Nanobody design against a Shewanella ArsR-family regulator

The site on this ArsR-family transcriptional regulator from Shewanella posed a problem of mixed chemistry. An acidic loop lay beside helices bearing polar, basic and hydrophobic groups, so a binder had to cover nonpolar surface while satisfying the charges and hydrogen-bonding groups around it. Every structure and binding outcome described here was computed, and none was measured.

Target sequence: MKATTAQIQTQAQAQTHTQSQQRLNNRAALLKALAHPTRLWLVEQLEHQERCVCELTDGVDADISTVSKHLALLRQAGIVASRRVGKQIYYRLETPCLLGMLSCIETALAQSPGCCAKSLAAKTDKAKAIQSVR

Starting nanobody: DVQLVESGGGVVQPGGSLRLSCVASGYIDRSYLFGWYRQAPGKEREKVAHIEDEEFIYYADSAKGRFTISRDESKNTVYLQMNSLRPEDTAAYYCRAFDLRRSVSYWGQGTLVTVSS

Backbone model:
């Protein structure tokens, strides 16, 4: 298969544009899945450990059908994953940095010195600690 | 530190209608989920309906098609419109608010609904 340089460049540009549109659509879908207080609450319950659907349902005191709809939306967006363990279905957070990102945004909106400054300071402290071991 | 006050209960004939209101005081935002429960004499308290938002609403089988729950965030108020009332709907009706941030519930004192001839 032989293509001219112009045909290769045009094909590459079309693929890049299509990939950019898919990226924007995927980002929008991700944000839409998070745009609900109950779904954010569910993410918070999964931050440090996986939990069964029964535990999540009892915690929010809502019907299992309602909680399952929220979890399905989170799973479809790739935010959580599920697995069967015996008779139980367990959910885990697949995007562990998500809540840190939200905290960073909230800090920036309050015009406080932000998570970026704190993150940079942590890297600096680690570098100093390595030096002092000598 | 959230207080719920129900109102709108009363005595009505079978087939009648009542609208219950639950006014929430204190700090309230979209992190609160609301529900209506009822307890008839000699029975356990049961869920009637709950609302997160217009997309996530639940009704018990006994309430479907007759009751409508709604929420007015600007007034910090939750409503239960009860139509086609039956004698078995006679109960004390309680409002419940669930605080997502603290994972705790608040209950109102209840309002009495009596359906009789």
């Amino acid at each position: 298969m032989k293509a001219t340089t112009a045909q290769i460049q045009t094909q590459a540009q079309a693929q890049t544009h299509t990939q950019s549109q898919q990226r924007l659509n995927n980002r929008a879908a991700l944000l839409k899945a998070l745009a609900h207080p109950t779904r954010l609450w569910l993410v918070e319950q999964l931050e440090h450990q996986e939990r069964c659907v029964c535990e999540l349902t009892d915690g929010v005191d809502a019907d299992i059908s309602t909680v399952s709809k929220h979890l399905a939306l989170l799973r479809q967006a790739g935010i959580v994953a599920s697995r069967r363990v015996g008779k139980q279905i367990y959910y885990r957070l697949e995007t562990p940095c998500l809540l840190g990102m939200l905290s960073c945004i909230e800090t920036a909106l309050a015009q406080s010195p932000g998570c970026c400054a704190k993150s940079l300071a942590a890297k600096t402290d680690k570098a100093k600690a390595i030096q002092s071991v000598r | 530190d959230v207080q719920l006050v129900e109102s709108g209960g009363g005595v009505v004939q079978p087939g009648g209608s009542l609208r219950l209101s639950c006014v929430a005081s204190g700090y309230i935002d979209r992190s609160y989920l609301f529900g209506w429960y009822r307890q008839a004499p000699g029975k356990e308290r049961e869920k009637v309906a709950h609302i997160e938002d217009e997309e996530f609403i639940y009704y018990a089988d006994s309430a479907k098609g007759r009751f409508t729950i709604s929420r007015d965030e600007s007034k910090n108020t939750v409503y239960l419109q009860m139509n086609s009332l039956r004698p078995e709907d006679t109960a004390a009706y309680y409002c419940r608010a669930f605080d997502l941030r603290r994972s705790v519930s608040y209950w109102g004192q209840g309002t009495l609904v009596t359906v009789s001839s």

Residues are numbered sequentially along each chain, not by an antibody scheme. Initially, the binder's CDR2 lay against target His36, Thr38, Asp63, Thr66 and His70, while CDR3 met target Pro37, Trp41, Val60 and Asp61. Each step edited the best binder so far, called the reference, and was compared with it.

Step 1 put tyrosine in place of Leu33 in CDR1 and glycine in place of Arg96 in CDR3, giving a poorer predicted binder. Leu33 had grazed target Thr38 and Val60, and Arg96 had formed a salt bridge with target Asp61. The variant could not be placed reliably, and either added bulk or lost charge could have been responsible.

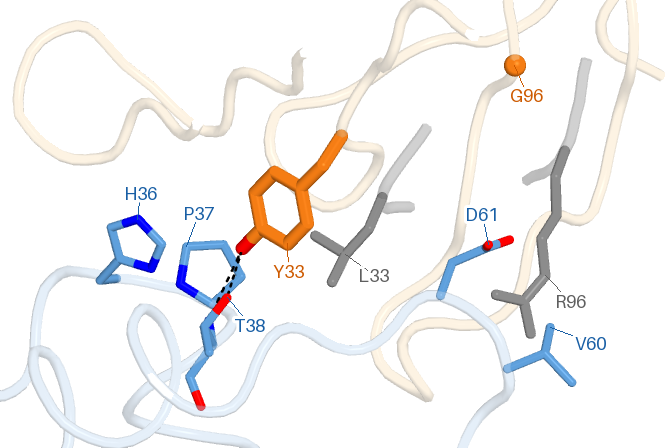
Tyrosine in place of Leu33 and glycine in place of Arg96, with old side chains gray, new ones orange, and target residues including Thr38, Val60 and Asp61 blue. Dashes in these pictures mark polar contacts in a single prediction; the text goes by what most predictions agree on, which may be fewer bonds.

Step 2, leucine in place of Phe56 in CDR2, produced a poorer predicted binder. The ring had rested against target His36, Thr66 and His70. No dependable pose emerged with leucine, which may be a poor substitute for a flat aromatic face beside histidines.

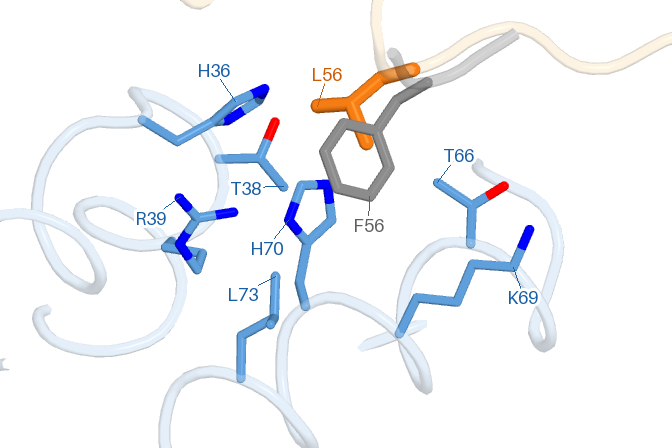
Leucine in place of Phe56, overlaid on the earlier pose near target His36, Thr66 and His70.

In step 3, isoleucine in place of Leu33 made a far better predicted binder, which became the reference. The light contact with target Thr38 and Val60 extended to Asp61 and Ala62. Binder Lys47 gained a salt bridge to target Asp61, binder Phe98 packed against that aspartate, and binder His50 hydrogen-bonded to the target Asp63 backbone, although binder Glu52 stopped packing against target Thr38. Branching nearer the backbone may have helped these neighbours settle onto the acidic loop.

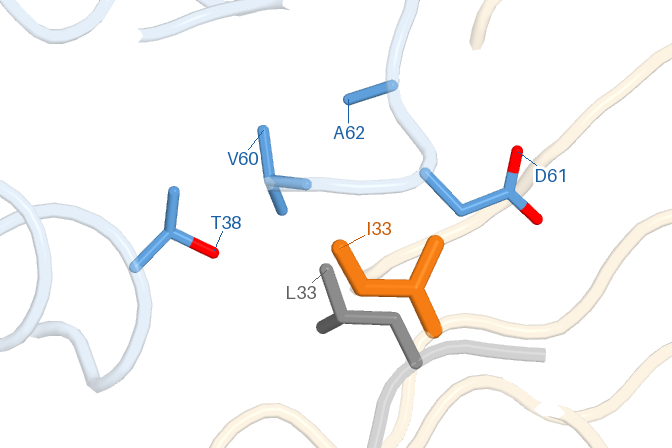
Isoleucine in place of Leu33, beside target Thr38, Val60, Asp61 and Ala62.

Step 4 combined histidine in place of Arg96 with isoleucine in place of Phe98, both in CDR3, and was a far poorer predicted binder. The old pair had supplied a salt bridge to target Asp61 and packing against Val60 and Asp61. The variant's pose was uncertain, and the two effects could not be separated.

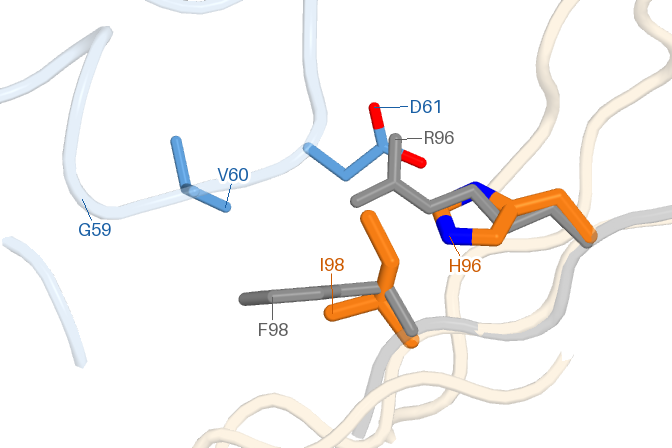
Histidine in place of Arg96 and isoleucine in place of Phe98, overlaid on the earlier pose near target Gly59, Val60 and Asp61.

Step 5 tried leucine in place of Phe56 on the updated reference and gave a far poorer predicted binder. Removing the ring from target His36, Thr66 and His70 again left no reliable pose, suggesting that hydrophobicity alone was insufficient there.

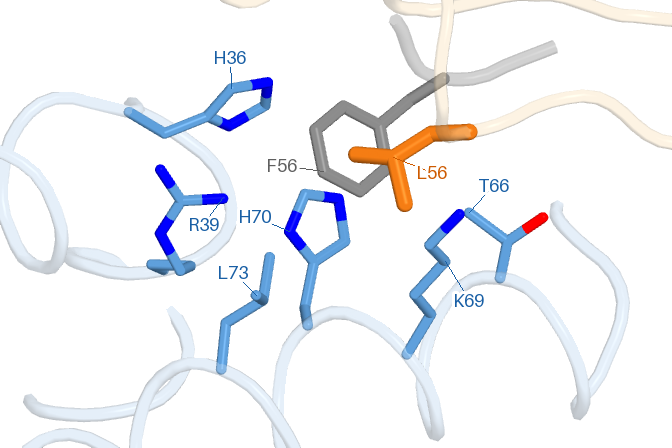
Leucine in place of Phe56, near target His36, Thr66 and His70.

Step 6 introduced tryptophan in place of Tyr58 in CDR2 and glutamine in place of Ser103 in CDR3, yielding a better predicted binder. Trp58 kept tyrosine's packing against target Asp63 and added a hydrogen bond, for which the indole NH is a natural donor. Whereas Ser103 had only brushed target Trp41, the longer Gln103 lay against target Gly59 and hydrogen-bonded to its backbone. Packing against target Pro37 passed from binder Leu100 to Ser31. Both edits were carried forward, their shares of the gain unresolved.

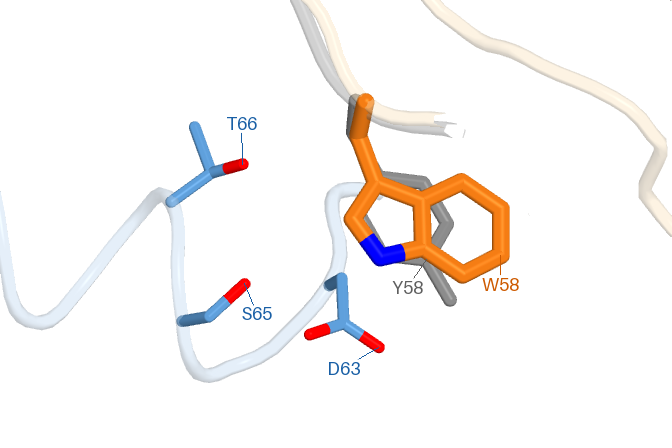
Tryptophan in place of Tyr58, beside target Asp63, Ser65 and Thr66.

With tyrosine in place of Trp58 and arginine in place of Gln103, step 7 was a poorer predicted binder. Tyr58 still lay against target Asp63, while Arg103 merely grazed target Trp41 and Gly59. Both recently gained hydrogen bonds disappeared, which plausibly explained the decline.

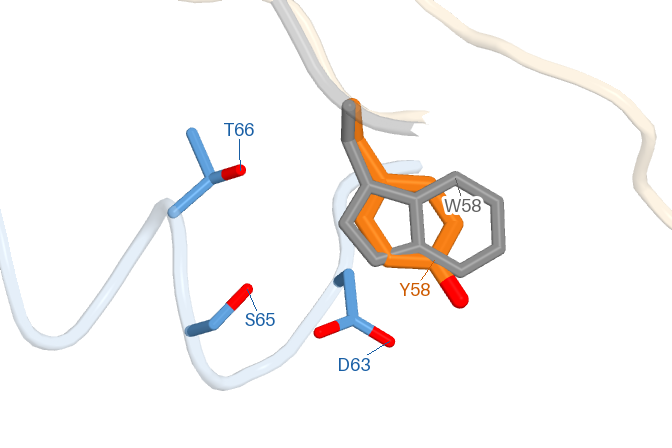
Tyrosine in place of Trp58, beside target Asp63, Ser65 and Thr66.

Step 8 paired glycine in place of Phe56 with lysine in place of Arg96, making a far poorer predicted binder. Lys96 preserved the packing and salt bridge with target Asp61. Gly56 made no lasting contact where the ring had met target His36, Thr66, Lys69 and His70, and binder Ser31 stopped packing against target Pro37. The missing ring was the likelier cause, though this step did not isolate it.

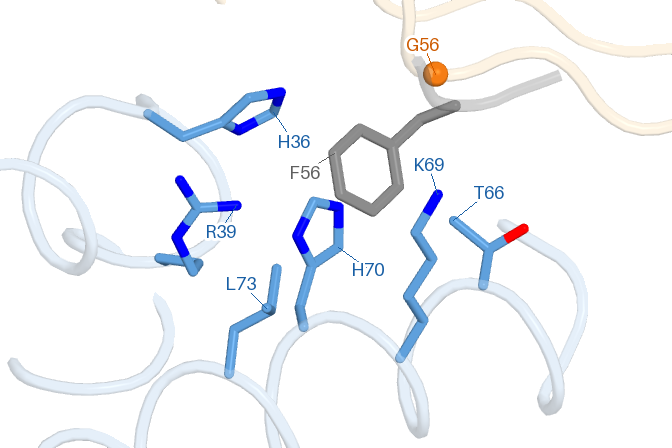
Glycine in place of Phe56, near target His36, Thr66, Lys69 and His70.

Valine in place of Trp58, in step 9, gave a poorer predicted binder. Valine touched target Asp63 but had no side-chain donor to offer it. Binder Lys47 also lost its salt bridge to target Asp61, and binder His50 lost its hold on target Thr66 and the Asp63 backbone. The indole therefore seemed to support neighbouring contacts as well as its own.

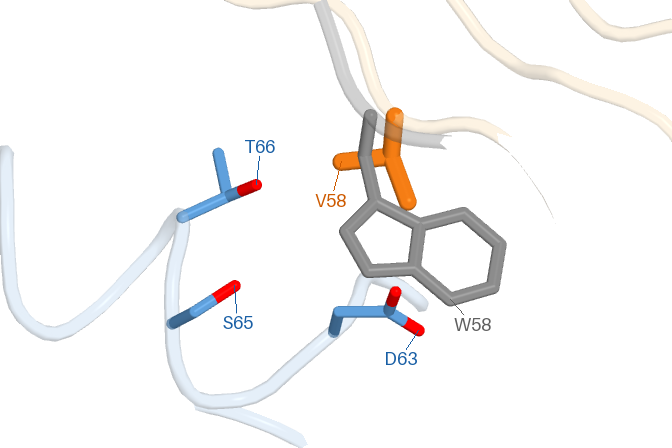
Valine in place of Trp58, beside target Asp63, Ser65 and Thr66.

Step 10 put tyrosine in place of Trp58 and arginine in place of both Phe98 and Gln103, and the result was a far poorer predicted binder. The pose shifted. Arg98 stayed against target Val60 and formed a salt bridge with Asp63, while Arg103 left target Gly59 to pair with Asp58 and hydrogen-bond to the Glu55 and Leu56 backbones. Binder Tyr58, however, had no stable contact, and binder His50 lost its bond to the target Asp63 backbone. The new charge pairs apparently could not compensate for the disturbed fit.

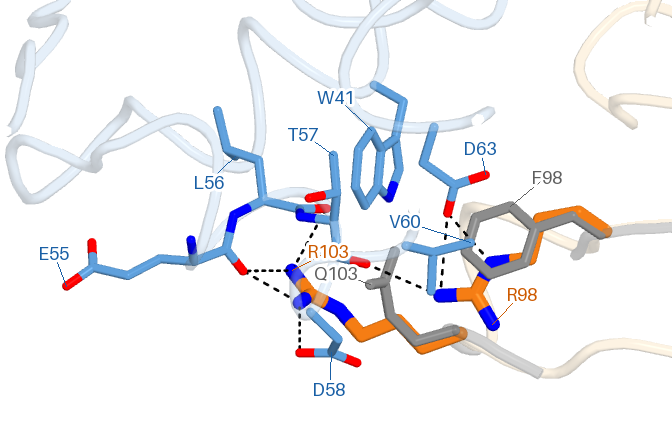
Arginine in place of Phe98 and Gln103, with the old binder overlaid on the new pose near target Glu55, Leu56, Asp58, Val60 and Asp63.

In step 11, asparagine in place of Ser31 in CDR1 and glutamine in place of Phe56 produced a far poorer predicted binder. Ser31 had rested against target Pro37, and Phe56 against the patch around target His36 and His70. No trustworthy pose remained. Losing the ring fitted earlier results, but asparagine might also have contributed.

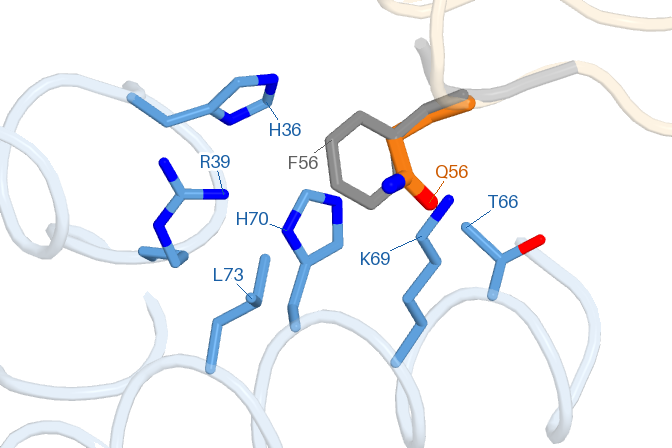
Glutamine in place of Phe56, near target His36, Thr66, Lys69 and His70.

Step 12, leucine in place of Phe98, was a far poorer predicted binder. Leucine kept the contact with target Val60 but lost Asp61. The salt bridge from binder Lys47 also vanished, as did hydrogen bonds from binder His50 and Glu55 to target Asp63 and Lys69, respectively. A flat ring may have fitted this loop better than a branched chain.

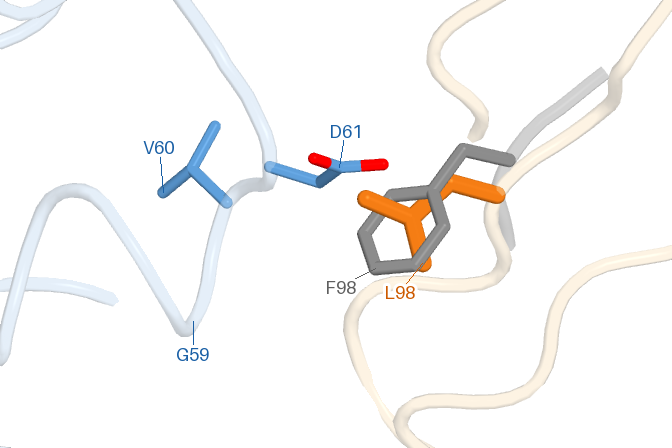
Leucine in place of Phe98, beside target Gly59, Val60 and Asp61.

Step 13, histidine in place of Phe98, gave a better predicted binder and the next reference. His98 stayed against target Asp61 and exchanged packing against Val60 for a hydrogen bond to the Gly59 backbone. Binder Ile33 gained packing against target Ala62, and binder Leu100 and Gln103 gained contacts with target Trp41, although the binder's Lys47 salt bridge and Ser31 packing were lost. Histidine probably suited the loop by remaining flat while adding a polar partner for its backbone.

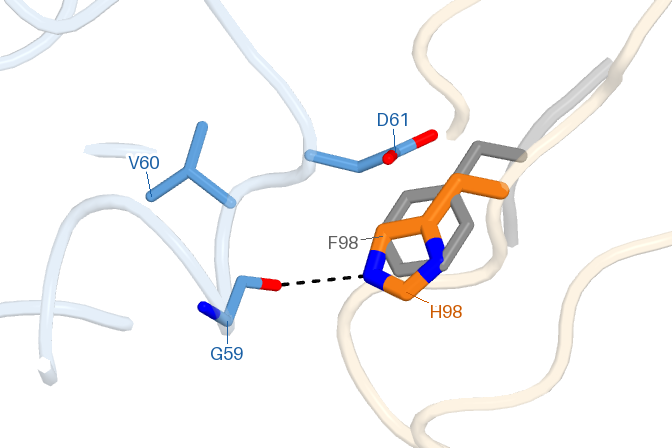
Histidine in place of Phe98, beside target Gly59, Val60 and Asp61.

Asparagine in place of Ser31 and leucine in place of Trp58 made step 14 a far poorer predicted binder. Binder position 31 only skimmed target Pro37 with either side chain. Leu58 touched target Asp63 without tryptophan's hydrogen bond, and binder Ile33 and His50 lost contacts along the acidic loop. The resemblance to step 9 pointed to position 58 without proving it responsible.

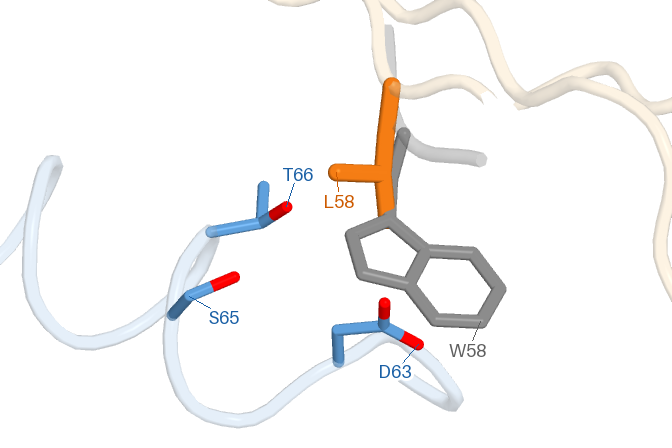
Leucine in place of Trp58, beside target Asp63, Ser65 and Thr66.

Step 15 combined valine in place of Ile33 and methionine in place of Phe34 in CDR1 with glutamine in place of Arg101 in CDR3. It was a better predicted binder, and all three edits were kept. Val33 only brushed target Val60, Asp61 and Ala62, where isoleucine had packed against the latter two. Binder positions 34 and 101 had no consistent target contact before or after. Binder Arg30 and Ser31 gained packing against target Pro37, perhaps through an adjustment of CDR1, but the edited residues' own contacts did not explain the gain.

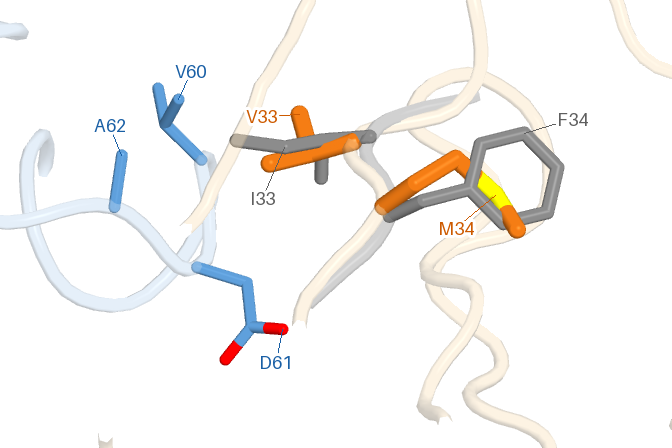
Valine in place of Ile33 and methionine in place of Phe34, with target Val60, Asp61 and Ala62.

In step 16, glutamine in place of Phe56 gave a far poorer predicted binder. Without the ring against target His36, Thr66, Lys69 and His70, the complex could not be modelled with confidence. This edit was thus damaging even without the asparagine that accompanied it in step 11.

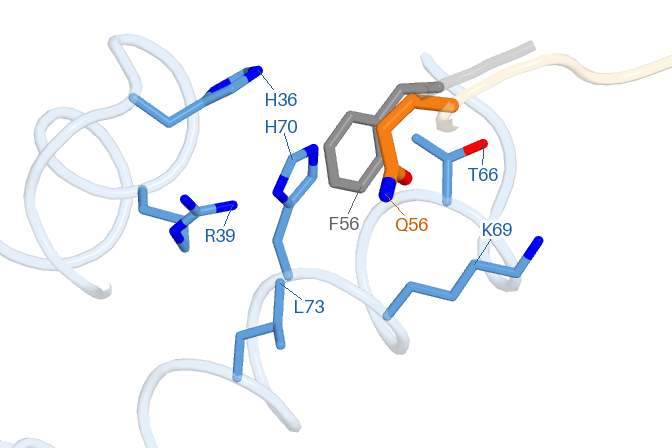
Glutamine in place of Phe56, near target His36, Thr66, Lys69 and His70.

The best design overall came from step 15. It was a far better predicted binder than the start, had a confidently modelled interface, and carried the new residues Val33, Met34, Trp58, His98, Gln101 and Gln103.

Final nanobody: DVQLVESGGGVVQPGGSLRLSCVASGYIDRSYVMGWYRQAPGKEREKVAHIEDEEFIWYADSAKGRFTISRDESKNTVYLQMNSLRPEDTAAYYCRAHDLQRQVSYWGQGTLVTVSS

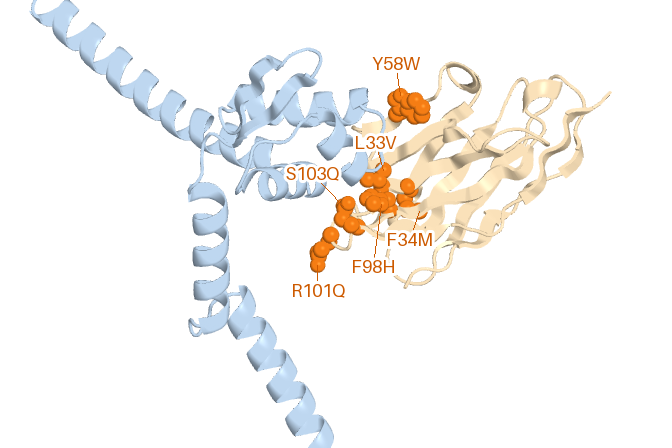
The final complex, with the target pale blue, the binder pale orange and side chains that differ from the start as orange spheres.

The predictions favored a binder with three well-placed rings: Phe56 against the target's His36 and His70 patch, Trp58 packing and hydrogen-bonding at target Asp63, and His98 lying against target Asp61 while bonding to the Gly59 backbone. Around them, the favored binders had a beta-branched residue at 33, a positive charge at 96 facing target Asp61, and glutamine at 103, although the last two positions were never edited alone. Binder Arg30, His50, Glu52, Asp53, Glu55 and Leu100 also carried the interface, but alternatives went untested. The predictions argued against removing the ring at 56, using aliphatic side chains at 58 or 98, and adding arginines simply because the site is acidic. They favored close packing combined with hydrogen bonds to the acidic loop and the backbone beside it.